# Mutating a minibinder against an FHA domain-containing protein

A tryptophan in a short helix stood out at the binding site on this FHA domain-containing protein from a candidate division KSB1 bacterium. Around it lay more aromatic rings, a few acidic side chains and a largely hydrophobic stretch of strand. The structures described here were models, so every effect on binding should be read as a prediction rather than a measurement.

Target sequence, possibly one domain of the protein: MELLLTLKAKLYDGSILTMHAEDTPLTFKTATGKSKIALRNVVSMKNVSHVVTLRENLWANRFEIEIINGGKLIGVPKSPRAIHLCNNGAFYTRGGLQLWEIDWLEVERSHPKNFANC

Starting minibinder, 72 residues: MKLEELKARLREVFPEDRYEVRARLVPGVLGEDGEEVDAYMIWIIRRSDGYRNAVPVPASMPLEEIIREVRR

Here is the predicted structure of the unmutated complex.
Amino acid sequence: MELLLTLKAKLYDGSILTMHAEDTPLTFKTATGKSKIALRNVVSMKNVSHVVTLRENLWANRFEIEIINGGKLIGVPKSPRAIHLCNNGAFYTRGGLQLWEIDWLEVERSHPKNFANC
Amino acid sequence: MKLEELKARLREVFPEDRYEVRARLVPGVLGEDGEEVDAYMIWIIRRSDGYRNAVPVPASMPLEEIIREVRR
């Protein structure tokens, strides 16, 4: 019954990586206000530009987000700033994939028989 | 400081036999106050286990501060 999310991501260091992620509720600031989108409902996210708040050293993306129901929106993530990953090997500062380093990502959903805890 | 100079200086701190140093200049990041800021996006990858430290900094940051940010 557990849902496994598999991310294929292109990062700004040039890497293309495949990794497993927890279903993370993401809050975005959009043109119409805040939108909360669970990662399991995301088809893809593509960076359009970076934004920064220098006083807080806060680096963020403006993403174009494609949603499972076919909707698209443009938003800047407000929280969290990272996606929590199930496999913690080579890719972690602070326990997750940092949103600012993502060029694009694609999300696949599956229900594996032997899913380990995420 | 040019990007290749930054990488060379980082490699003095993070030797290539133990670390992989990657960096990218991202020009023209828009600040909330309307300023444009060039940024270095820096990755330090420990070769023994692949642990990855990913750090963005303004390109105007002095090298000593950049090293401190990368070492956090």
């Amino acid at each position: 019954m557990e849902l496994l999310l598999t991310l294929k991501a292109k990062l700004y260091d040039g890497s293309i990586l495949t990794m497993h992620a927890e279903d993370t509720p993401l809050t975005f600031k959009t043109a119409t206000g805040k939108s909360k989108i669970a990662l399991r409902n995301v088809v893809s996210m593509k960076n359009v530009s970076h934004v920064v708040t220098l006083r807080e050293n806060l680096w963020a993306n403006r993403f174009e987000i494609e949603i499972i129901n076919g909707g698209k929106l443009i938003g800047v993530p407000k929280s969290p700033r990272a996606i929590h990953l199930c496999n913690n090997g080579a890719f972690y500062t602070r326990g997750g994939l940092q949103l600012w380093e993502i060029d694009w990502l694609e999300v696949e959903r599956s229900h594996p028989k032997n899913f380990a805890n995420c | 400081m040019k990007l290749e100079e930054l990488k060379a200086r980082l490699r003095e701190v993070f030797p290539e036999d133990r670390y992989e140093v990657r960096a990218r200049l991202v020009p023209g990041v828009l600040g909330e106050d309307g300023e444009e800021v060039d940024a270095y996006m820096i990755w330090i990858i420990r070769r023994s286990d692949g642990y990855r430290n990913a750090v963005p900094v303004p390109a105007s940051m002095p090298l000593e501060e950049i090293i401190r940010e990368v070492r956090r």

The binder met the target mainly through four strands. A script chose the mutations, and each variant was built on and compared with the best design so far, called the working design.

## p.Arg24Lys

Arg24, on the binder's first strand, lay against target Tyr12 and hydrogen-bonded to its backbone. Replacing it with lysine left the ranking essentially unchanged, and the arginine was kept. Lys24 only grazed Tyr12, while binder Glu32 gained a salt bridge to target Arg55. Either the original contact mattered little or the new bridge offset its loss.

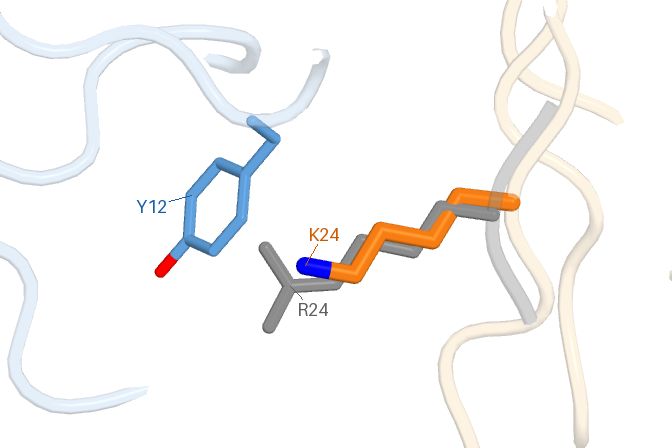
The p.Arg24Lys site beside target Tyr12, with the old side chain in gray, the new one in orange and target residues in blue. Only one of the repeated predictions is pictured each time, with dashes for its possible hydrogen bonds; a bond that most other predictions lack is treated as absent in the text.

## p.Glu35Gln and p.Tyr51Val

Binder Glu35, on the third strand, rested on target Leu54, and binder Tyr51, on the fourth, met target Tyr92. The modelled interface improved, making this variant the working design. Gln35 had no lasting partner, and Val51 merely brushed target Ala90 through Thr93. The neighbouring binder Arg52, however, gained packing against target Leu17 and hydrogen bonds to Tyr92 and the Phe91 backbone. Removing a bulky ring may have let the strand settle closer, although neither mutation was tested alone.

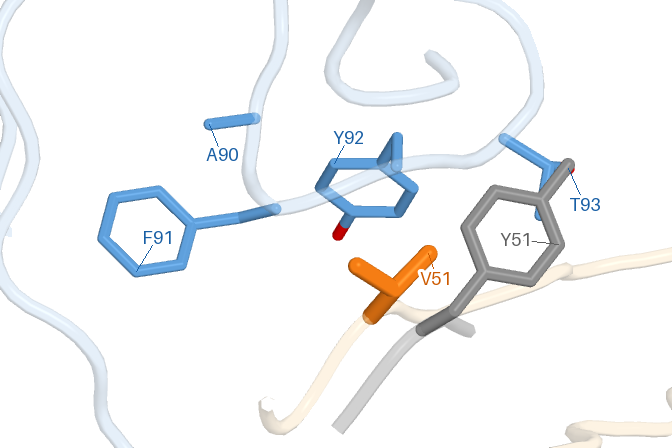
The p.Tyr51Val site with target Ala90, Phe91, Tyr92 and Thr93.

## p.Glu32Tyr and p.Val37Leu

Glu32, in a binder loop, shared a backbone hydrogen bond with target Val52, touched Thr53 and formed a salt bridge with Arg55. Binder Val37, on the third strand, skimmed target Leu54 and Trp59. This pair underperformed in silico and was dropped. Tyr32 lay against Arg55 and hydrogen-bonded to it, while Leu37 stayed marginal. A neutral ring was perhaps poor compensation for the charge pair and backbone bond, though the leucine may also have contributed.

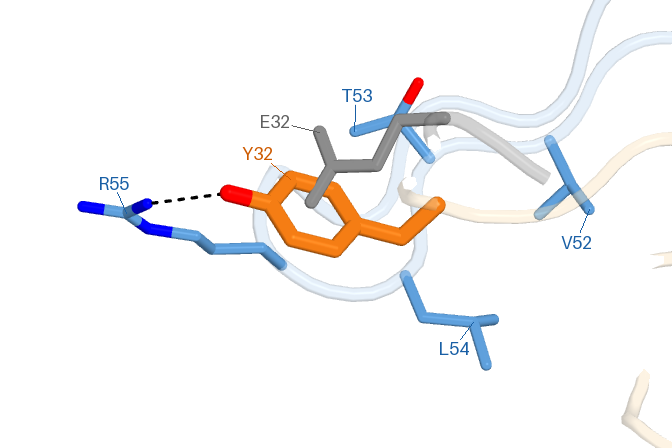
The p.Glu32Tyr site with target Val52, Thr53, Leu54 and Arg55.

## p.Gly31Val and p.Val37Tyr

Binder Gly31, on the second strand, made only a glancing contact with target Val52, as binder Val37 did with target Leu54 and Trp59. The variant ranked lower and was set aside. Val31 settled against target Val52 and Leu54, but Tyr37 found no regular partner, and binder Glu32 lost its backbone bond to Val52. Glycine permits backbone shapes that valine resists, so the added packing may have come at the expense of strand pairing.

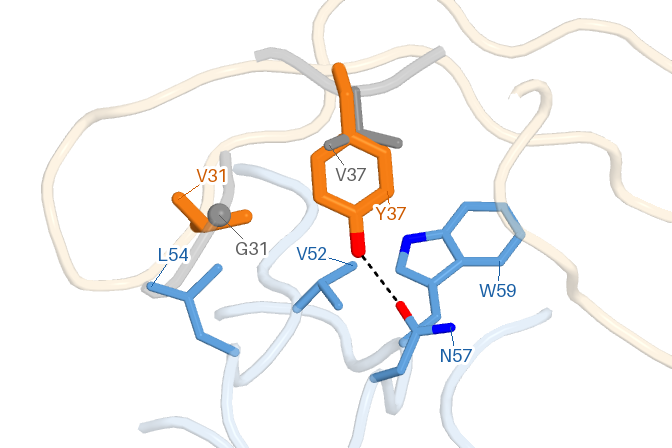
The p.Gly31Val and p.Val37Tyr sites with target Val52, Leu54, Asn57 and Trp59.

## p.Pro15Gly and p.Val26Ala

Both residues sat in binder loops, Pro15 without a persistent target contact and Val26 just reaching target His50. The resulting design was expected to be a stronger binder, and both mutations were carried forward. Neither new residue engaged the target consistently. Binder Arg24 even lost its packing against target Tyr12, as did binder Val29 against target His50 and Val51. The contacts did not explain the gain.

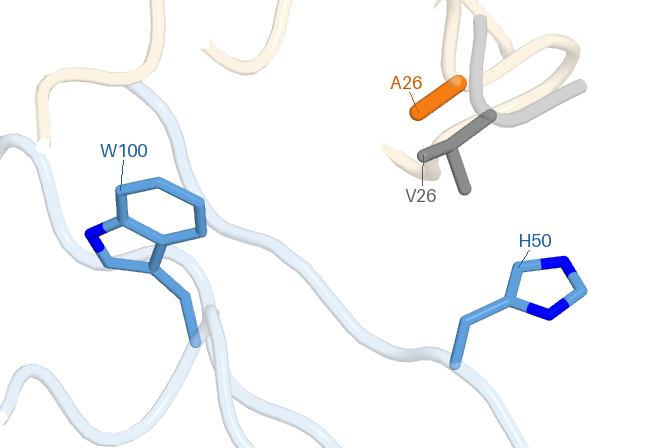
The p.Val26Ala site with target His50 and Trp100.

## p.Arg52Gln

From the fourth strand, binder Arg52 formed salt bridges with target Asp13 and Glu101, lay against Leu17 and Tyr92, and hydrogen-bonded to Tyr92. Its backbone paired with target Phe91 and Thr93. The glutamine variant ranked far lower and was discarded. No reliable bound arrangement emerged. Glutamine can donate hydrogen bonds, but it is shorter and uncharged, which probably left the acidic pocket unsatisfied.

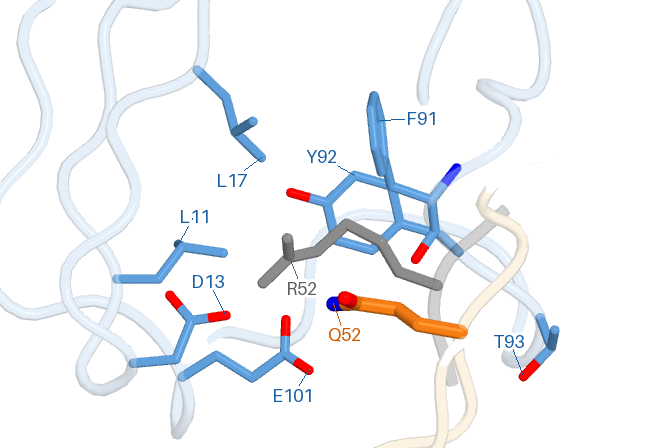
The p.Arg52Gln site amid target Asp13, Leu17, Phe91, Tyr92 and Glu101.

## p.Ala54Leu

Two positions along the same strand, the methyl group of binder Ala54 rested on target Trp100. With leucine there, the modelled interface deteriorated sharply, so alanine stayed. The binder could no longer be placed with confidence. Although leucine often suits an aromatic surface, there was probably too little room between the strand and this ring.

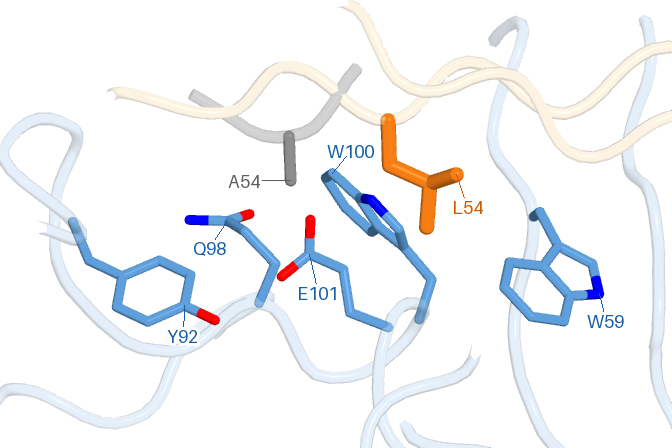
The p.Ala54Leu site with target Trp59, Tyr92, Gln98, Trp100 and Glu101.

## p.Ala39Tyr

Binder Ala39, on the third strand, had initially touched target Trp59 but by now had no consistent partner. Tyrosine outperformed it in silico and joined the working design. The new side chain lay against target Leu58 and Trp59 and hydrogen-bonded to the backbone of Asn57 and Leu58. Binder Arg24 also regained its packing with target Tyr12. The ring apparently filled vacant hydrophobic space while bringing its hydroxyl within reach of the target's main chain.

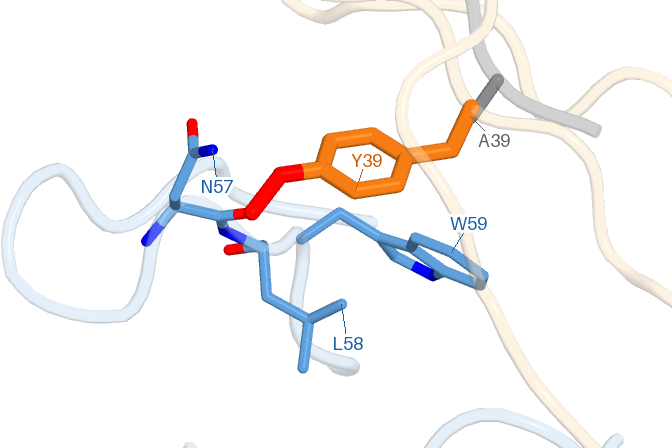
The p.Ala39Tyr site with target Asn57, Leu58 and Trp59.

## p.Ala54Leu in the Tyr39 background

Binder Ala54 still lay on target Trp100 when leucine was tried in the updated design. Once more the variant ranked far lower and was rejected. Its position on the target was again uncertain, suggesting that the new tyrosine had done nothing to relieve crowding here.

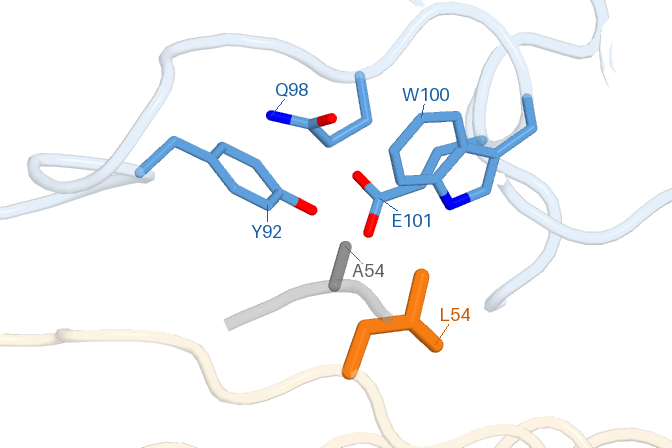
The p.Ala54Leu site with target Tyr92, Gln98, Trp100 and Glu101.

## p.Arg52Glu and p.Val70Tyr

Binder Arg52 bridged target Asp13 and Glu101 and now hydrogen-bonded to Ser15. Val70, in the binder's second helix, lightly touched target Arg94. A much weaker binder was predicted, and neither mutation was kept. The models gave no dependable complex. Placing a negative charge among acidic residues was the likely cause, although the tyrosine's effect could not be separated.

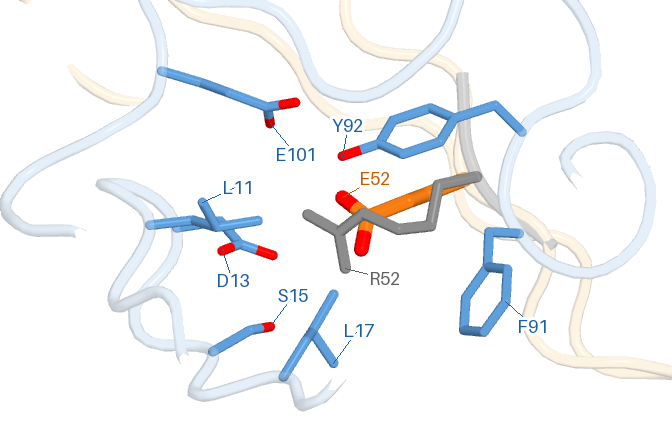
The p.Arg52Glu variant laid onto the earlier design's pose, near target Asp13, Ser15 and Glu101.

## p.Arg22Gln

Arg22, on the binder's first strand, lay against target Asp13, formed a salt bridge with it and hydrogen-bonded to Ser15. Glutamine underperformed by a wide margin in silico and was not adopted. Gln22 held no lasting contact, and binder Tyr39 lost its packing against target Leu58. Asp13 thus seemed to need a long, positive partner at this position even with binder Arg52 present.

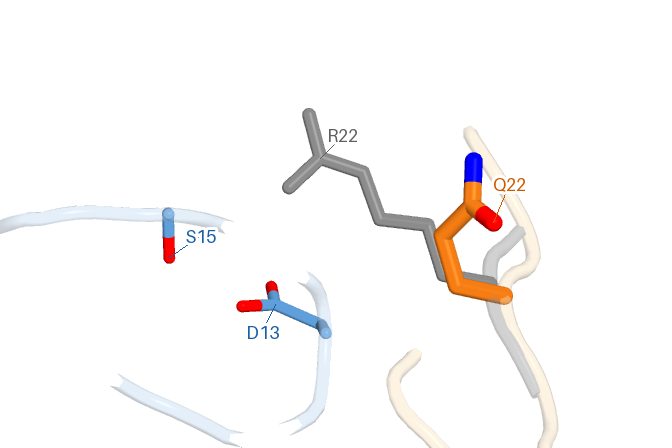
The p.Arg22Gln site with target Asp13 and Ser15.

## p.Met41Ile and p.Arg52Gly

Binder Met41, on the third strand, nestled among target Tyr12, Trp59 and Trp100, while binder Arg52 occupied the acidic pocket. The modelled interface deteriorated severely, and the working design stood. No trustworthy binding mode was found. Deleting the arginine side chain could plausibly account for this by itself, so little was learned about the isoleucine.

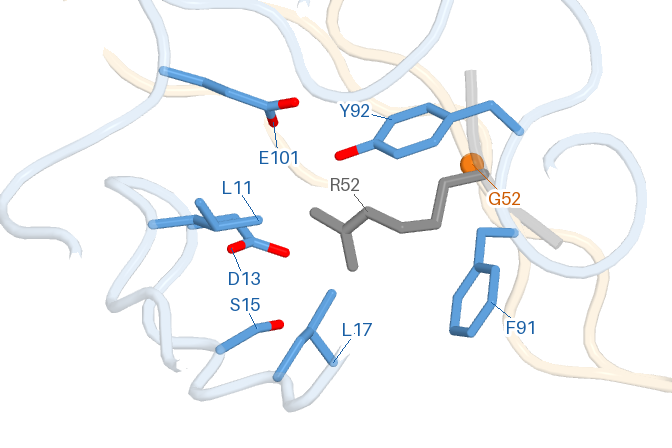
The p.Arg52Gly variant laid onto the earlier design's pose, near target Asp13, Leu17, Tyr92 and Glu101.

## p.Arg52Ile

Besides its polar bonds, binder Arg52 made packing contacts with target Leu17 and Tyr92. Isoleucine in its place ranked far lower and was abandoned. The complex could not be modelled convincingly. A hydrophobic side chain might supply some packing, but it offered nothing to target Asp13, Ser15 or Glu101.

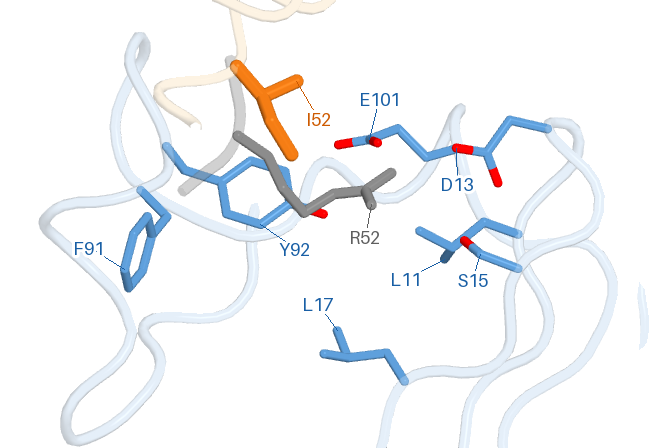
The p.Arg52Ile site with target Asp13, Ser15, Leu17, Tyr92 and Glu101.

## p.Pro56Leu

Binder Pro56, on the fourth strand, touched target Trp59 and Trp100. The leucine variant ranked higher and became the working design. Leu56 kept the same partners, while binder Arg52 lost its salt bridge to target Glu101 and binder Val51 its packing against target Phe91. The contacts alone did not show why this was preferred. Leucine may have fitted the tryptophans more fully, or suited a strand better than proline, which lacks a backbone amide hydrogen.

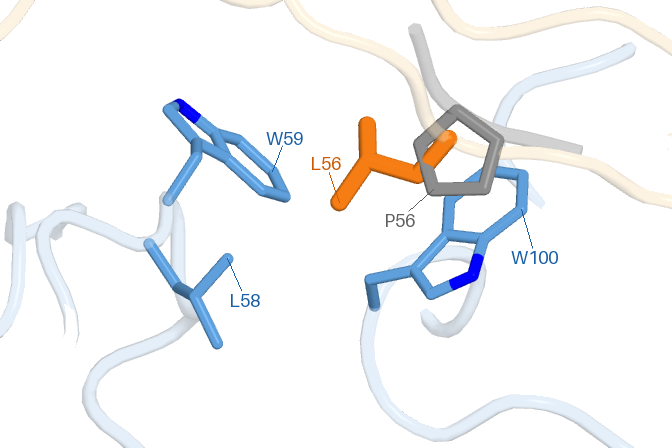
The p.Pro56Leu site with target Leu58, Trp59 and Trp100.

## p.Met41Leu and p.Ala54Val

Binder Met41 spanned target Tyr12 and Trp100, and binder Ala54 also met Trp100. Despite the conservative chemistry, the variant was expected to be a much weaker binder and was dropped. Leu41 retained only Trp100, whereas Val54 touched both Tyr92 and Trp100. Binder Trp43 lost its contact with Trp100, and the return of the salt bridge from binder Arg52 to target Glu101 did not compensate. Crowding at position 54 would agree with the earlier leucine results, but the loss of methionine's reach may also have mattered.

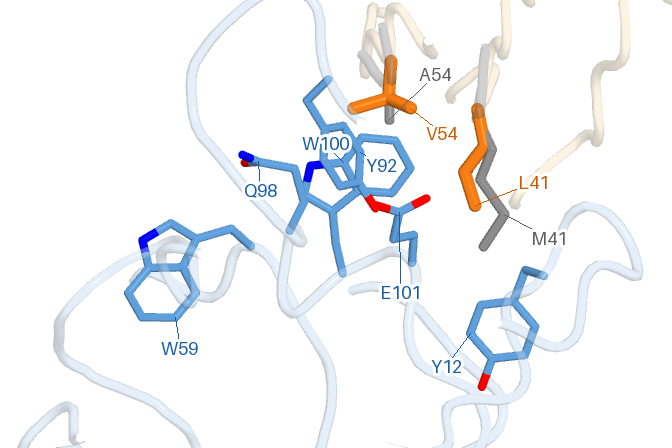
The p.Ala54Val and p.Met41Leu sites with target Tyr12, Trp59, Tyr92 and Trp100.

## p.Trp43His and p.Val55Gly

Trp43, on the binder's third strand, covered target Tyr12, Asp13, Trp100 and Glu101, hydrogen-bonding to the last. Binder Val55, on the fourth, grazed target Arg94 and Trp100. The modelled interface deteriorated, and both original residues were retained. His43 preserved the hydrogen bond but no longer reached Tyr12, Gly55 only skimmed Trp100, and binder Glu69 lost a backbone hydrogen bond with target Arg94. A smaller ring, a more flexible strand or both could have been responsible.

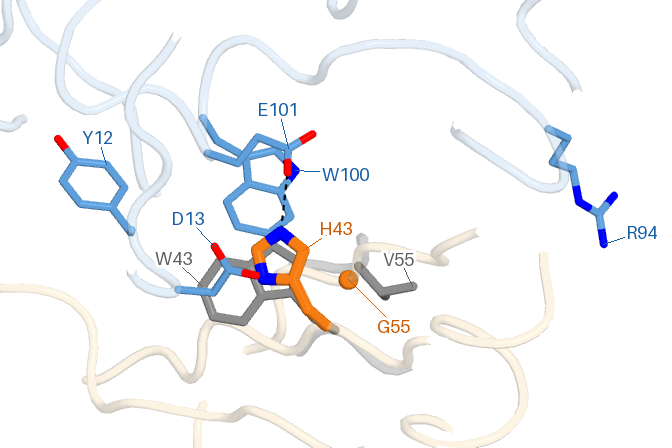
The p.Trp43His and p.Val55Gly sites with target Tyr12, Asp13, Arg94, Trp100 and Glu101.

## p.Arg52Tyr

Binder Arg52 still bonded to target Asp13 and Ser15, lay against Leu17 and Tyr92, and paired with the backbone of Phe91 and Thr93. Tyrosine underperformed drastically in silico and was rejected. It yielded no credible placement of the binder. Size and a hydroxyl group apparently could not replace a positive charge on a flexible chain.

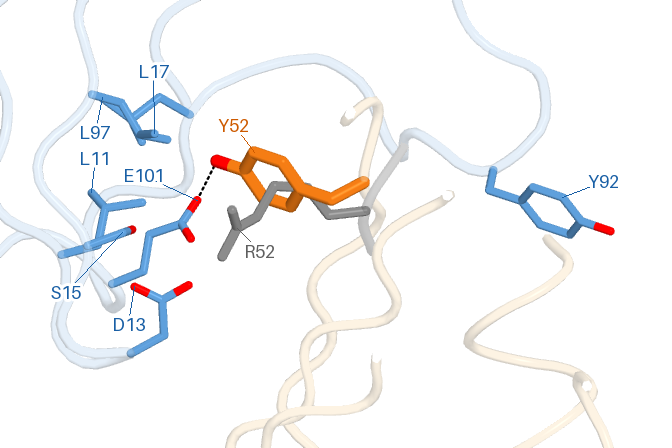
The p.Arg52Tyr site with target Asp13, Ser15, Leu17, Tyr92 and Glu101.

## p.Arg52Thr and p.Ala54Ile

These mutations replaced the binder's Arg52, paired with target Asp13, and its Ala54, seated on target Trp100. The combination ranked far lower and was discarded. How it would sit on the target remained unresolved. Lost charge and added bulk were each plausible causes, given the earlier single mutations at these positions.

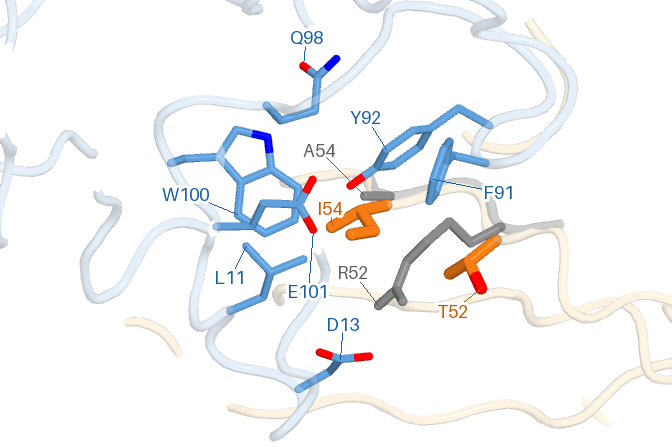
The p.Arg52Thr and p.Ala54Ile variant laid onto the earlier design's pose, near target Asp13, Tyr92, Trp100 and Glu101.

## The resulting design and the target's preferences

The best design overall carried p.Pro15Gly, p.Val26Ala, p.Glu35Gln, p.Ala39Tyr, p.Tyr51Val and p.Pro56Leu. It ranked far higher than the starting design, and its interface was predicted with confidence.

Final sequence: MKLEELKARLREVFGEDRYEVRARLAPGVLGEDGQEVDYYMIWIIRRSDGVRNAVLVPASMPLEEIIREVRR

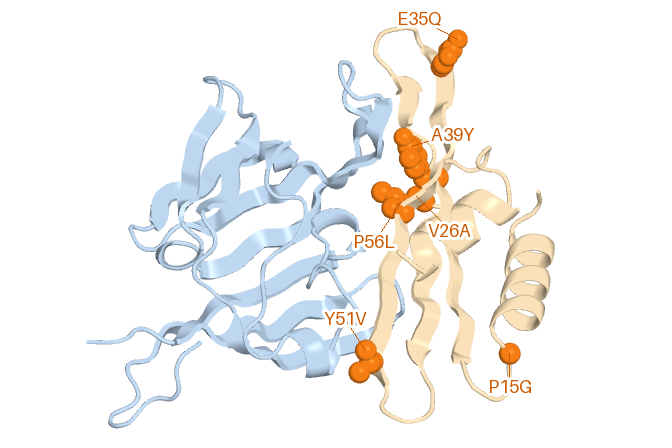
The whole final complex, with the target in pale blue, the binder in pale orange and side chains that differ from the start as orange spheres.

The predictions favored arginine at binder positions 22 and 52, both directed at target Asp13 and Ser15. Every variant lacking Arg52 lost its well-defined complex, whether the replacement was polar, acidic, hydrophobic, aromatic or glycine. Its salt bridge to target Glu101 appeared dispensable, however, and binder position 24 tolerated lysine.

Across the target's Trp59 and Trp100, the models favored hydrophobic side chains sized to the available space: tyrosine at binder position 39, leucine at 56 and nothing larger than alanine at 54. Binder Met41 and Trp43, which linked target Tyr12 to Trp100, and the compact Val51 beside target Tyr92 were also preferred, though on the evidence of paired mutations only. The changes to avoid were removing either arginine facing target Asp13, crowding target Trp100 from binder position 54 and, more tentatively, enlarging binder residues 31, 32 and 37 along the target's Val52 strand.